The starting design is a 63-residue minibinder with no reliably predicted position on its target, a DUF3558 domain-containing protein from Asticcacaulis. Every structure and outcome here comes from computation, with no affinities measured.

The target sequence: MQSAEPAGRQSRYTSLTDCTTTLSKPDEAGYRASDCPGVDGFAVQKIEADGRENLAIQPPKDRSHSLRLPEYGSGGFSALGEQIEWRGEPGASPDALIVRYKVVEKAETPERWTSYLIVASLQATPCVVAKIPPGPHQNDEARRAADDTMRCIAP

The starting binder: MEKIIKIIKWYELGIKFYSYRIKQLKKKKSSNSEEYEKIIKEYEEIKEHYRKRIKELIKLLEQ

Structure prediction before any mutation:
């Protein structure tokens, strides 16, 4: 996954499976919040409710911001991939992240789901800037979006 | 009745998703193995709740 990079851009990876549960309310729609590893003082919280997963990102010296990932799905069940890819200049804080997000697109075919790559900007308030559909160039497209300081997109 | 059938299929999909998540957690070796066992138990409880709901919805179709 690191075969081609823009000059000076680098990726670092952290786990979304080696997290610690901080709050669990199974009787409230299966709610669970977990703290996951971050980089450079960014805190990561994985949130699970109603069979949908989400991330909240807390930049250094700022409050936590939900990426509102379920709003970028089709209202169906969803799951995050196993890691976050953090993108940025060497020696600097990351300015973007990439995460896999799998969603069920259509209720009439509940056994089918689409594996997107979600790209979020970290340059200001964390927000989703791209939703890259599956394809042979999916990772390259996600990295290009991460490197191209795009504006937040509506869900 | 078509709405009830779609809701049943939704719960069936949810059971499949939680089964997959449980399978992935069982494969992982982690310093948090007690944490994973707790999560697995909670996912099994959610799946059982979905199975009970499916049974109730099937009864509605039979009326």

Each round makes one or more swaps in the working design, the best so far, and is compared with it. Residues belong to the binder unless identified as the target's.

Is L13Y predicted to strengthen or weaken binding? It is predicted to strengthen it, and the swap is kept. The binder now takes a defined position, with Y13, on its first helix, resting against target A107 and E108. The broad ring probably offers a better packing surface than leucine.

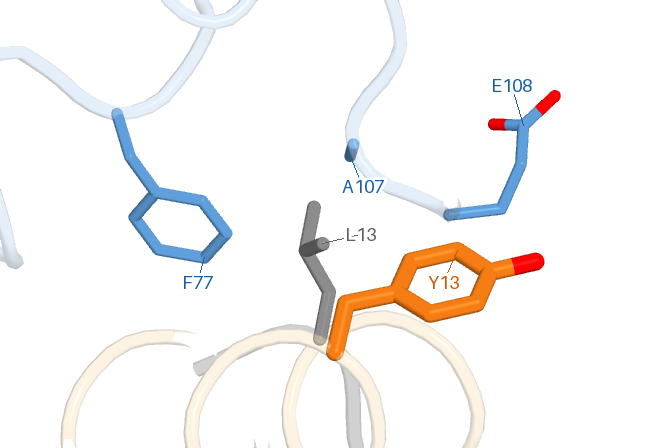
L13Y near target F77, A107 and E108, with the old binder overlaid on the new pose, the old side chain gray, the new one orange and target residues blue. These views use one predicted model apiece and draw its polar contacts as dashes; the text goes by what most predictions agree on, which may be fewer bonds.

What is the best estimate for E42P with E45K? Binding weakens sharply, by this estimate, and both are dropped. E42 had a salt bridge to target R32 and a hydrogen bond to target S24, while E45 only grazed target P26. The variant has no dependable placement. Proline removes the charge and may distort the helix, though neither swap is tested alone.

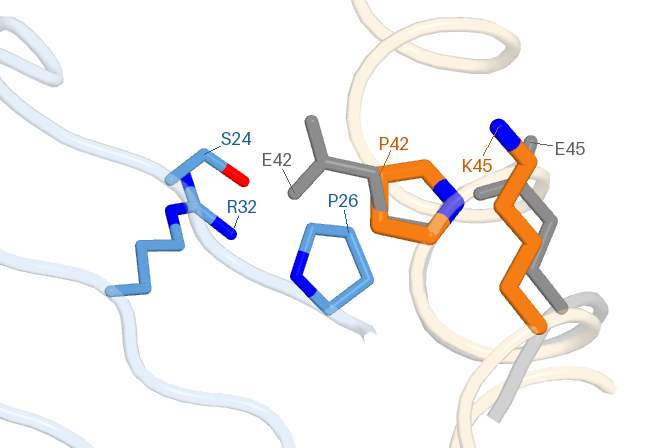
E42P and E45K with target S24, P26 and R32.

Does Q24E with I46T disrupt association? No, association is predicted to improve, and both join the working design. Position 24 makes no lasting target contact either way. I46 lay against target P26 and G30; threonine keeps the latter contact and adds a hydroxyl that hydrogen-bonds to the target's P26 backbone. R21 also gains a bond to the backbone of target S78. The gain cannot be assigned to either swap alone.

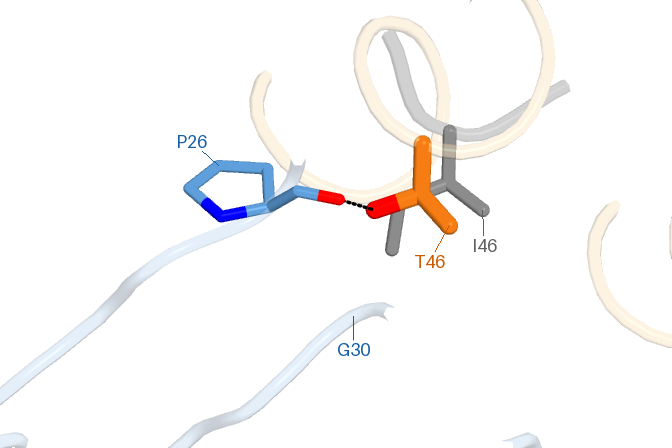
I46T beside target P26 and G30.

Should we expect stronger or weaker binding from R21K? The prediction is stronger, so lysine stays. Both side chains form salt bridges with target E48 and E53, although lysine gives up arginine's packing on target E53 and its bond to target S78. Meanwhile Y18 settles against target G51, and Y50 hydrogen-bonds to target D50. The slimmer side chain may let the binder seat better while still satisfying the acidic pair.

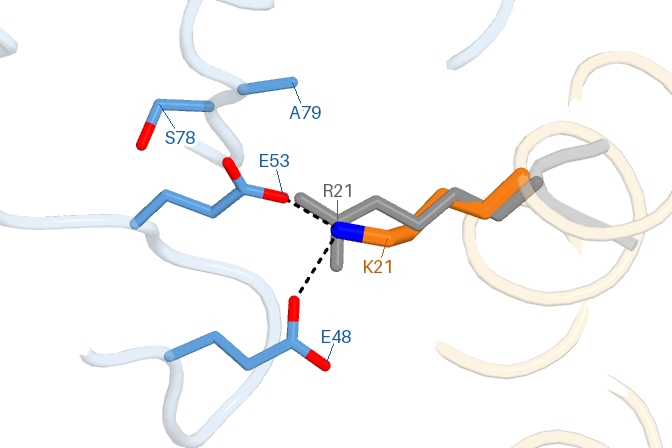
R21K among target E48, E53, S78 and A79.

Do Y13L and T46I together strengthen, weaken or preserve binding? They weaken it, by this estimate, and neither reversal is kept. L13 still touches target F77 and A107 but trades target E108 for P110, and I46 cannot make threonine's hydrogen bond. Y18 and H49 lose contacts too, though F17 gains one with target W113.

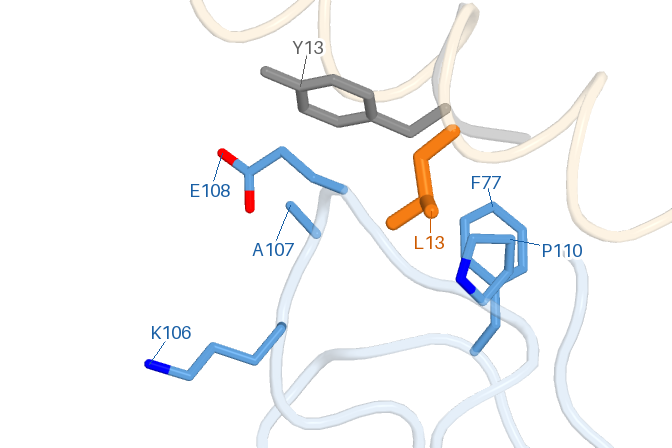
Y13L with target F77, A107, E108 and P110.

Does Y13H with E42R disrupt association? Yes, severely in the prediction, so the working design stands. Y13 had packed against target F77, A107 and E108, and E42 had paired with target R32; now the binder has no clear placement. Arginine facing arginine suggests repulsion, though the smaller, more polar histidine may also contribute.

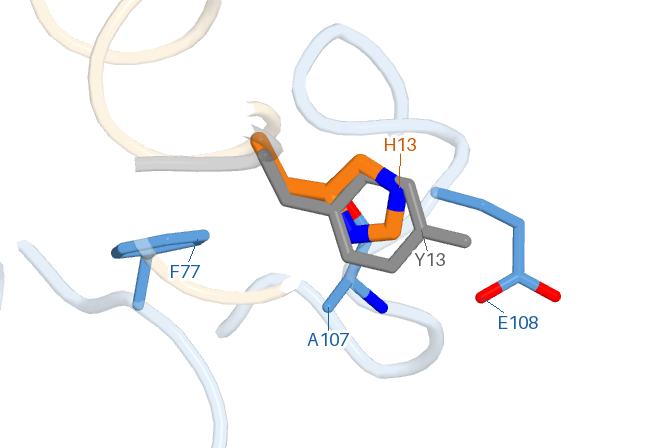
Y13H beside target F77, A107 and E108.

Is H49N predicted to strengthen or weaken binding? Neither: predicted binding stays about the same, and H49 remains. Histidine touches target D27 and hydrogen-bonds to its backbone. Asparagine keeps the touch but bonds to the backbone of target P26, while T46 loses its own bond there and K16 leaves target P110. This target loop seems to accept either polar side chain.

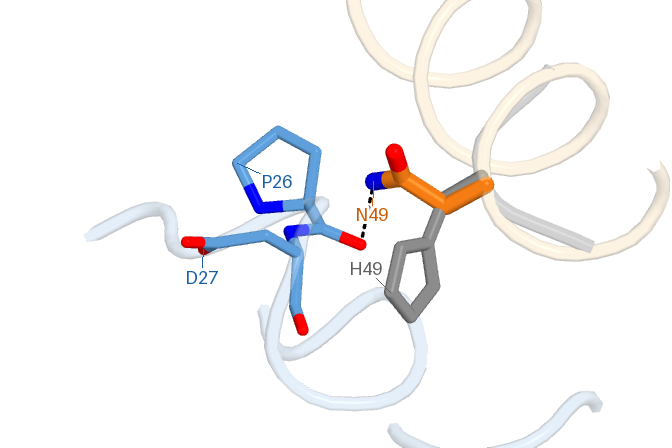
H49N next to target P26 and D27.

What is the best estimate for Y13E with T46V? Predicted binding is much weaker, and both are discarded. E13 still reaches target A107 and E108 but loses target F77, and it places one acid beside another. Valine touches target P26 and G30 but lacks threonine's bonding hydroxyl. H49 and Y50 also lose hydrogen bonds. Either swap could account for much of the cost.

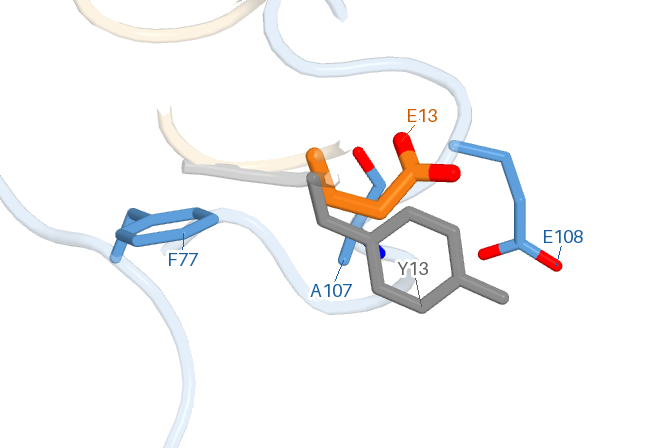
Y13E with target F77, A107 and E108.

Does Y18Q disrupt association? Yes, association is expected to weaken, and the swap is dropped. Tyrosine lay against target G51 and hydrogen-bonded to its backbone, whereas glutamine finds no lasting contact. The bond from Y50 to target D50 also goes. Glycine leaves the backbone exposed, which plausibly suits a flat ring better than a flexible polar chain.

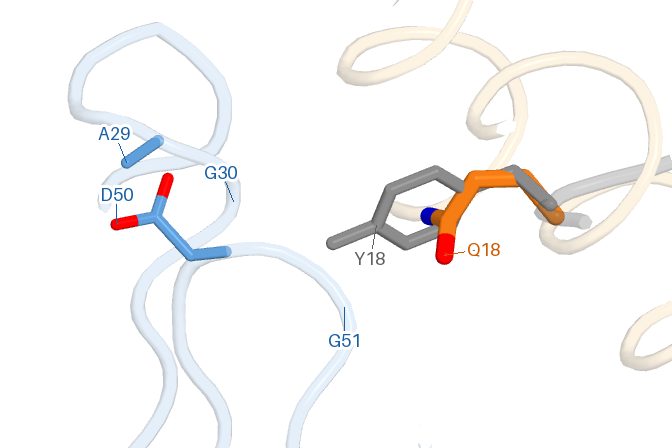
Y18Q with target A29, G30, D50 and G51.

Is Y18L with E42R predicted to strengthen or weaken binding? It is predicted to weaken it greatly, and neither stays. Y18 had engaged target G51, and E42 target S24, P26 and R32, but the variant cannot be placed reliably. Losing the ring and reversing the charge could both matter.

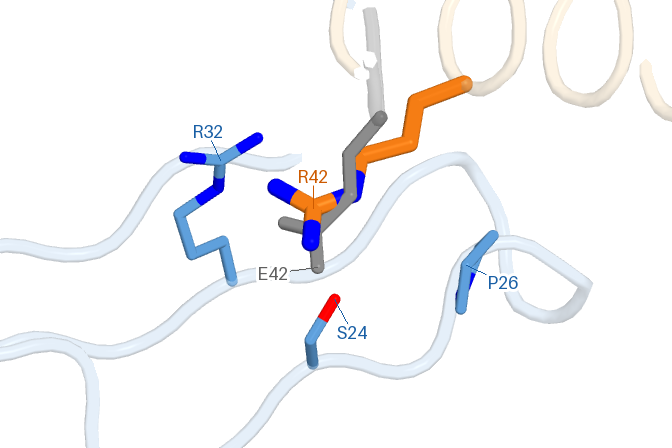
E42R near target S24, P26 and R32.

Do E42K and H49R strengthen, weaken or preserve binding? They weaken it drastically, by this estimate, and are set aside. Where E42 had bridged to target R32 and H49 had bonded to the target's D27 backbone, no trustworthy arrangement remains. Lysine probably repels the target's arginine, although a longer side chain at 49 may carry its own cost.

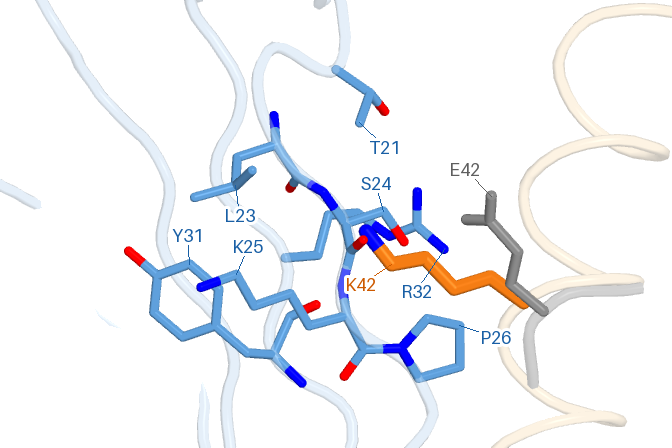
E42K overlaid on the earlier design's pose, with target S24, P26 and R32.

Does E12K with G14A disrupt association? No, predicted association improves, and both enter the working design. Position 12 has no persistent target partner before or after. G14 only brushed target F77, whereas alanine packs against it, and W10 loses a contact with target R52. The added methyl may fill a small gap and steady the helix, but its effect cannot be separated from the charge change.

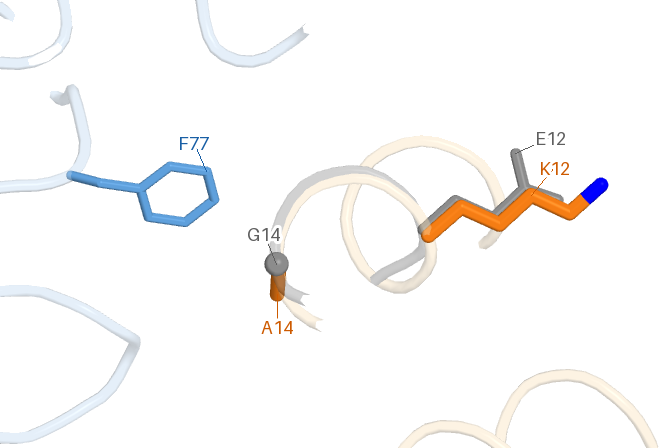
G14A and E12K, with target F77.

Should we expect stronger or weaker binding from Y13F? Neither: the prediction hardly moves, so tyrosine stays. Phenylalanine meets the same target residues, F77, A107 and E108, while E45 slips off target P26. This suggests that the ring at 13 matters more than its hydroxyl.

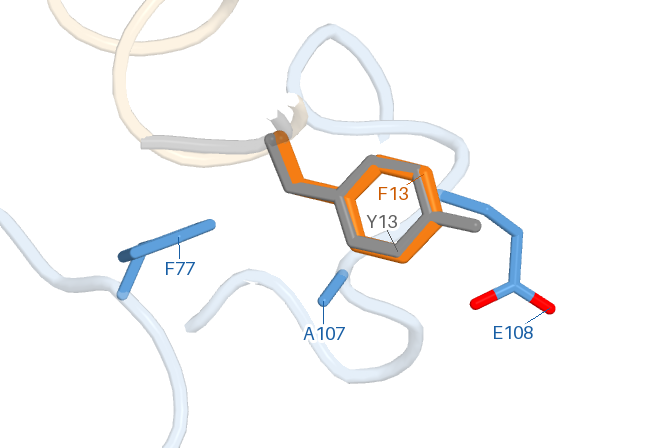
Y13F against target F77, A107 and E108.

What is the best estimate for E35N with E42K? Binding is far weaker, by this estimate, and both are dropped. E35 had hydrogen-bonded to the side chain and backbone of target T21, and E42 had held target S24, P26 and R32. The binder's position again becomes uncertain. Replacing E42 is the common thread in these losses of placement, which points to its salt bridge, though a second swap always comes with it.

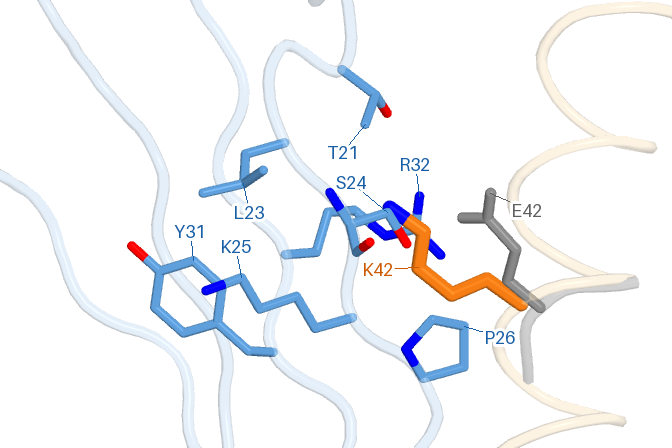
E42K superimposed on the earlier design's pose, near target T21, S24, P26 and R32.

Does Y18F with Y20L disrupt association? No, it promotes association in the prediction, and both are carried forward. F18 keeps a ring on target G51 without tyrosine's hydrogen bond. Y20 touched target E111 and W113, while leucine touches target P110 and E111. E45 loses its packing on target P26. Less polar side chains may suit these spots, but the credit belongs to the pair.

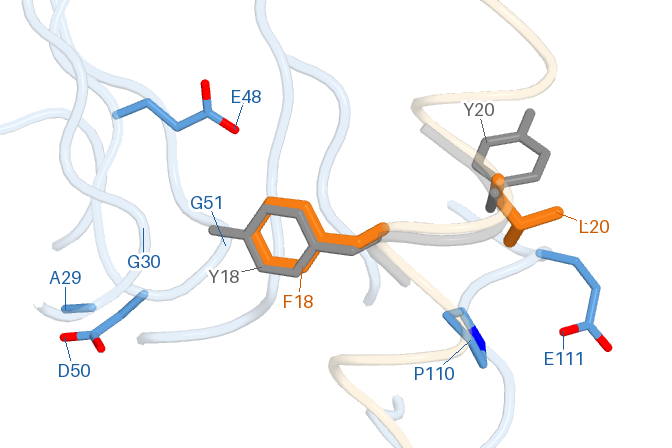
Y18F and Y20L with target D50, G51, P110 and E111.

Is I39L predicted to strengthen or weaken binding? It is predicted to weaken it, so isoleucine remains. Both side chains lie against target R32, but with leucine, E35 loses its hydrogen bonds to target T21 and E45 gains contact with target P26. The different branching may nudge this stretch of helix, though the contacts give no firm explanation.

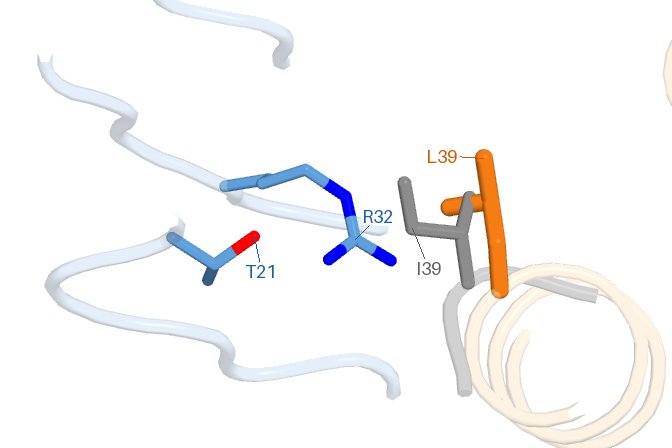
I39L beside target T21 and R32.

Does K28R strengthen, weaken or preserve binding? It preserves it, by this estimate, and lysine stays. Arginine keeps the salt bridge to target E82 and adds a touch on target T17. However, E24 now sits near target E82, and repulsion between those acids may offset any gain.

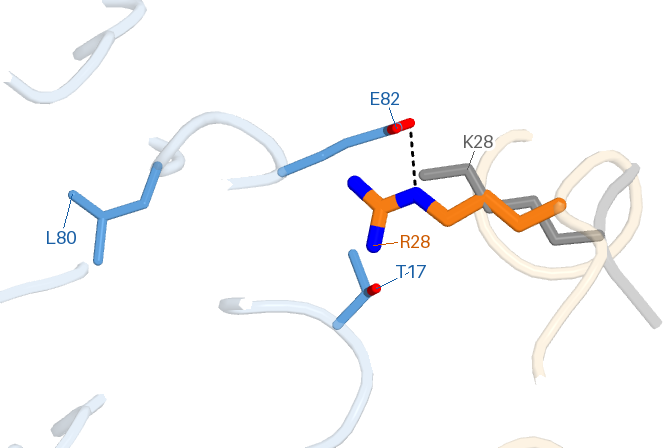
K28R with target T17, L80 and E82.

Does E45Q disrupt association? No, predicted association is essentially unaffected, and E45 is retained. Glutamate only skims target P26, while glutamine rests on it. That extra contact seems to add little.

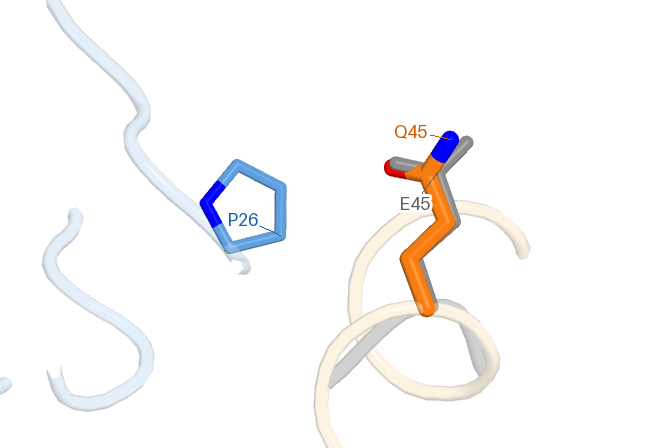
E45Q next to target P26.

Is E35K predicted to strengthen or weaken binding? Neither: predicted binding is about level, and the swap is not adopted. Lysine exchanges glutamate's hydrogen bonds to target T21 for bonding to the backbone of target T17. This position apparently tolerates either charge, perhaps because each finds a polar partner.

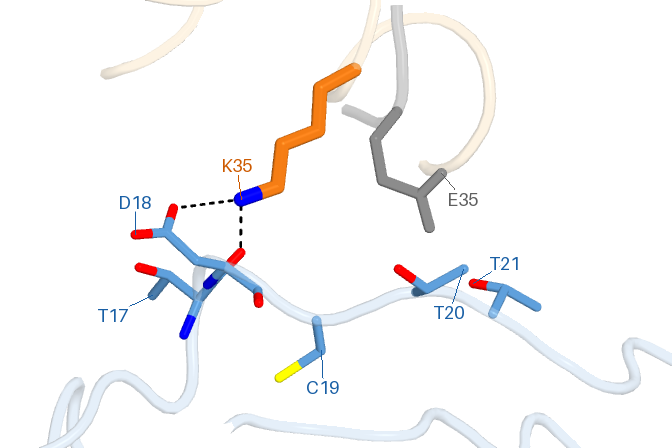
E35K alongside target T17, D18, C19, T20 and T21.

The best design overall carries E12K, L13Y, G14A, Y18F, Y20L, R21K, Q24E and I46T. It is predicted to bind far better than the start, with a confidently modelled interface.

The final binder: MEKIIKIIKWYKYAIKFFSLKIKELKKKKSSNSEEYEKIIKEYEETKEHYRKRIKELIKLLEQ

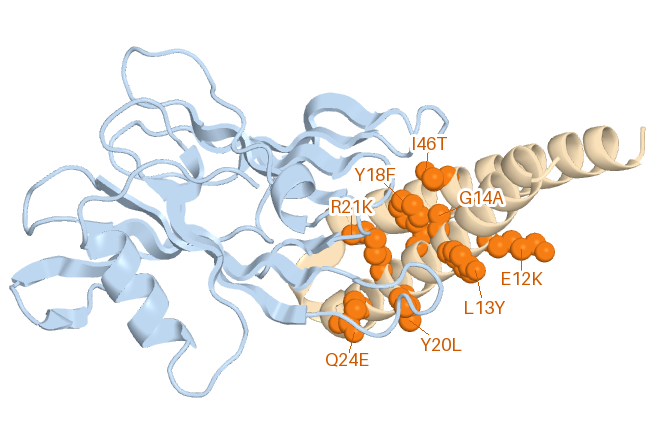
The whole final complex, with the target pale blue, the binder pale orange and side chains that differ from the start as orange spheres.

The predictions favor a helix that combines a nonpolar patch with well-placed charges. W10, Y13, A14 and F17 gather around target F77, with either tyrosine or phenylalanine serving at 13. Nearby, they favor an aromatic ring at 18 against target G51, while L20 covers target P110 and E111. Lysine does better than arginine at 21, facing target E48 and E53, and either suits 28, facing target E82.

Farther along, the favored arrangement has isoleucine at 39 and glutamate at 42 against target R32, with Y43 bonding to target E48. Threonine at 46 and histidine or asparagine at 49 offer hydrogen bonds to the backbone of the target's P26 and D27 loop, while positions 35 and 45 allow some freedom. The predictions argue against glutamine at 18 and leucine at 39. On the evidence of paired swaps, they also argue against giving up tyrosine or phenylalanine at 13 and, most consistently, against putting proline or a positive charge at 42.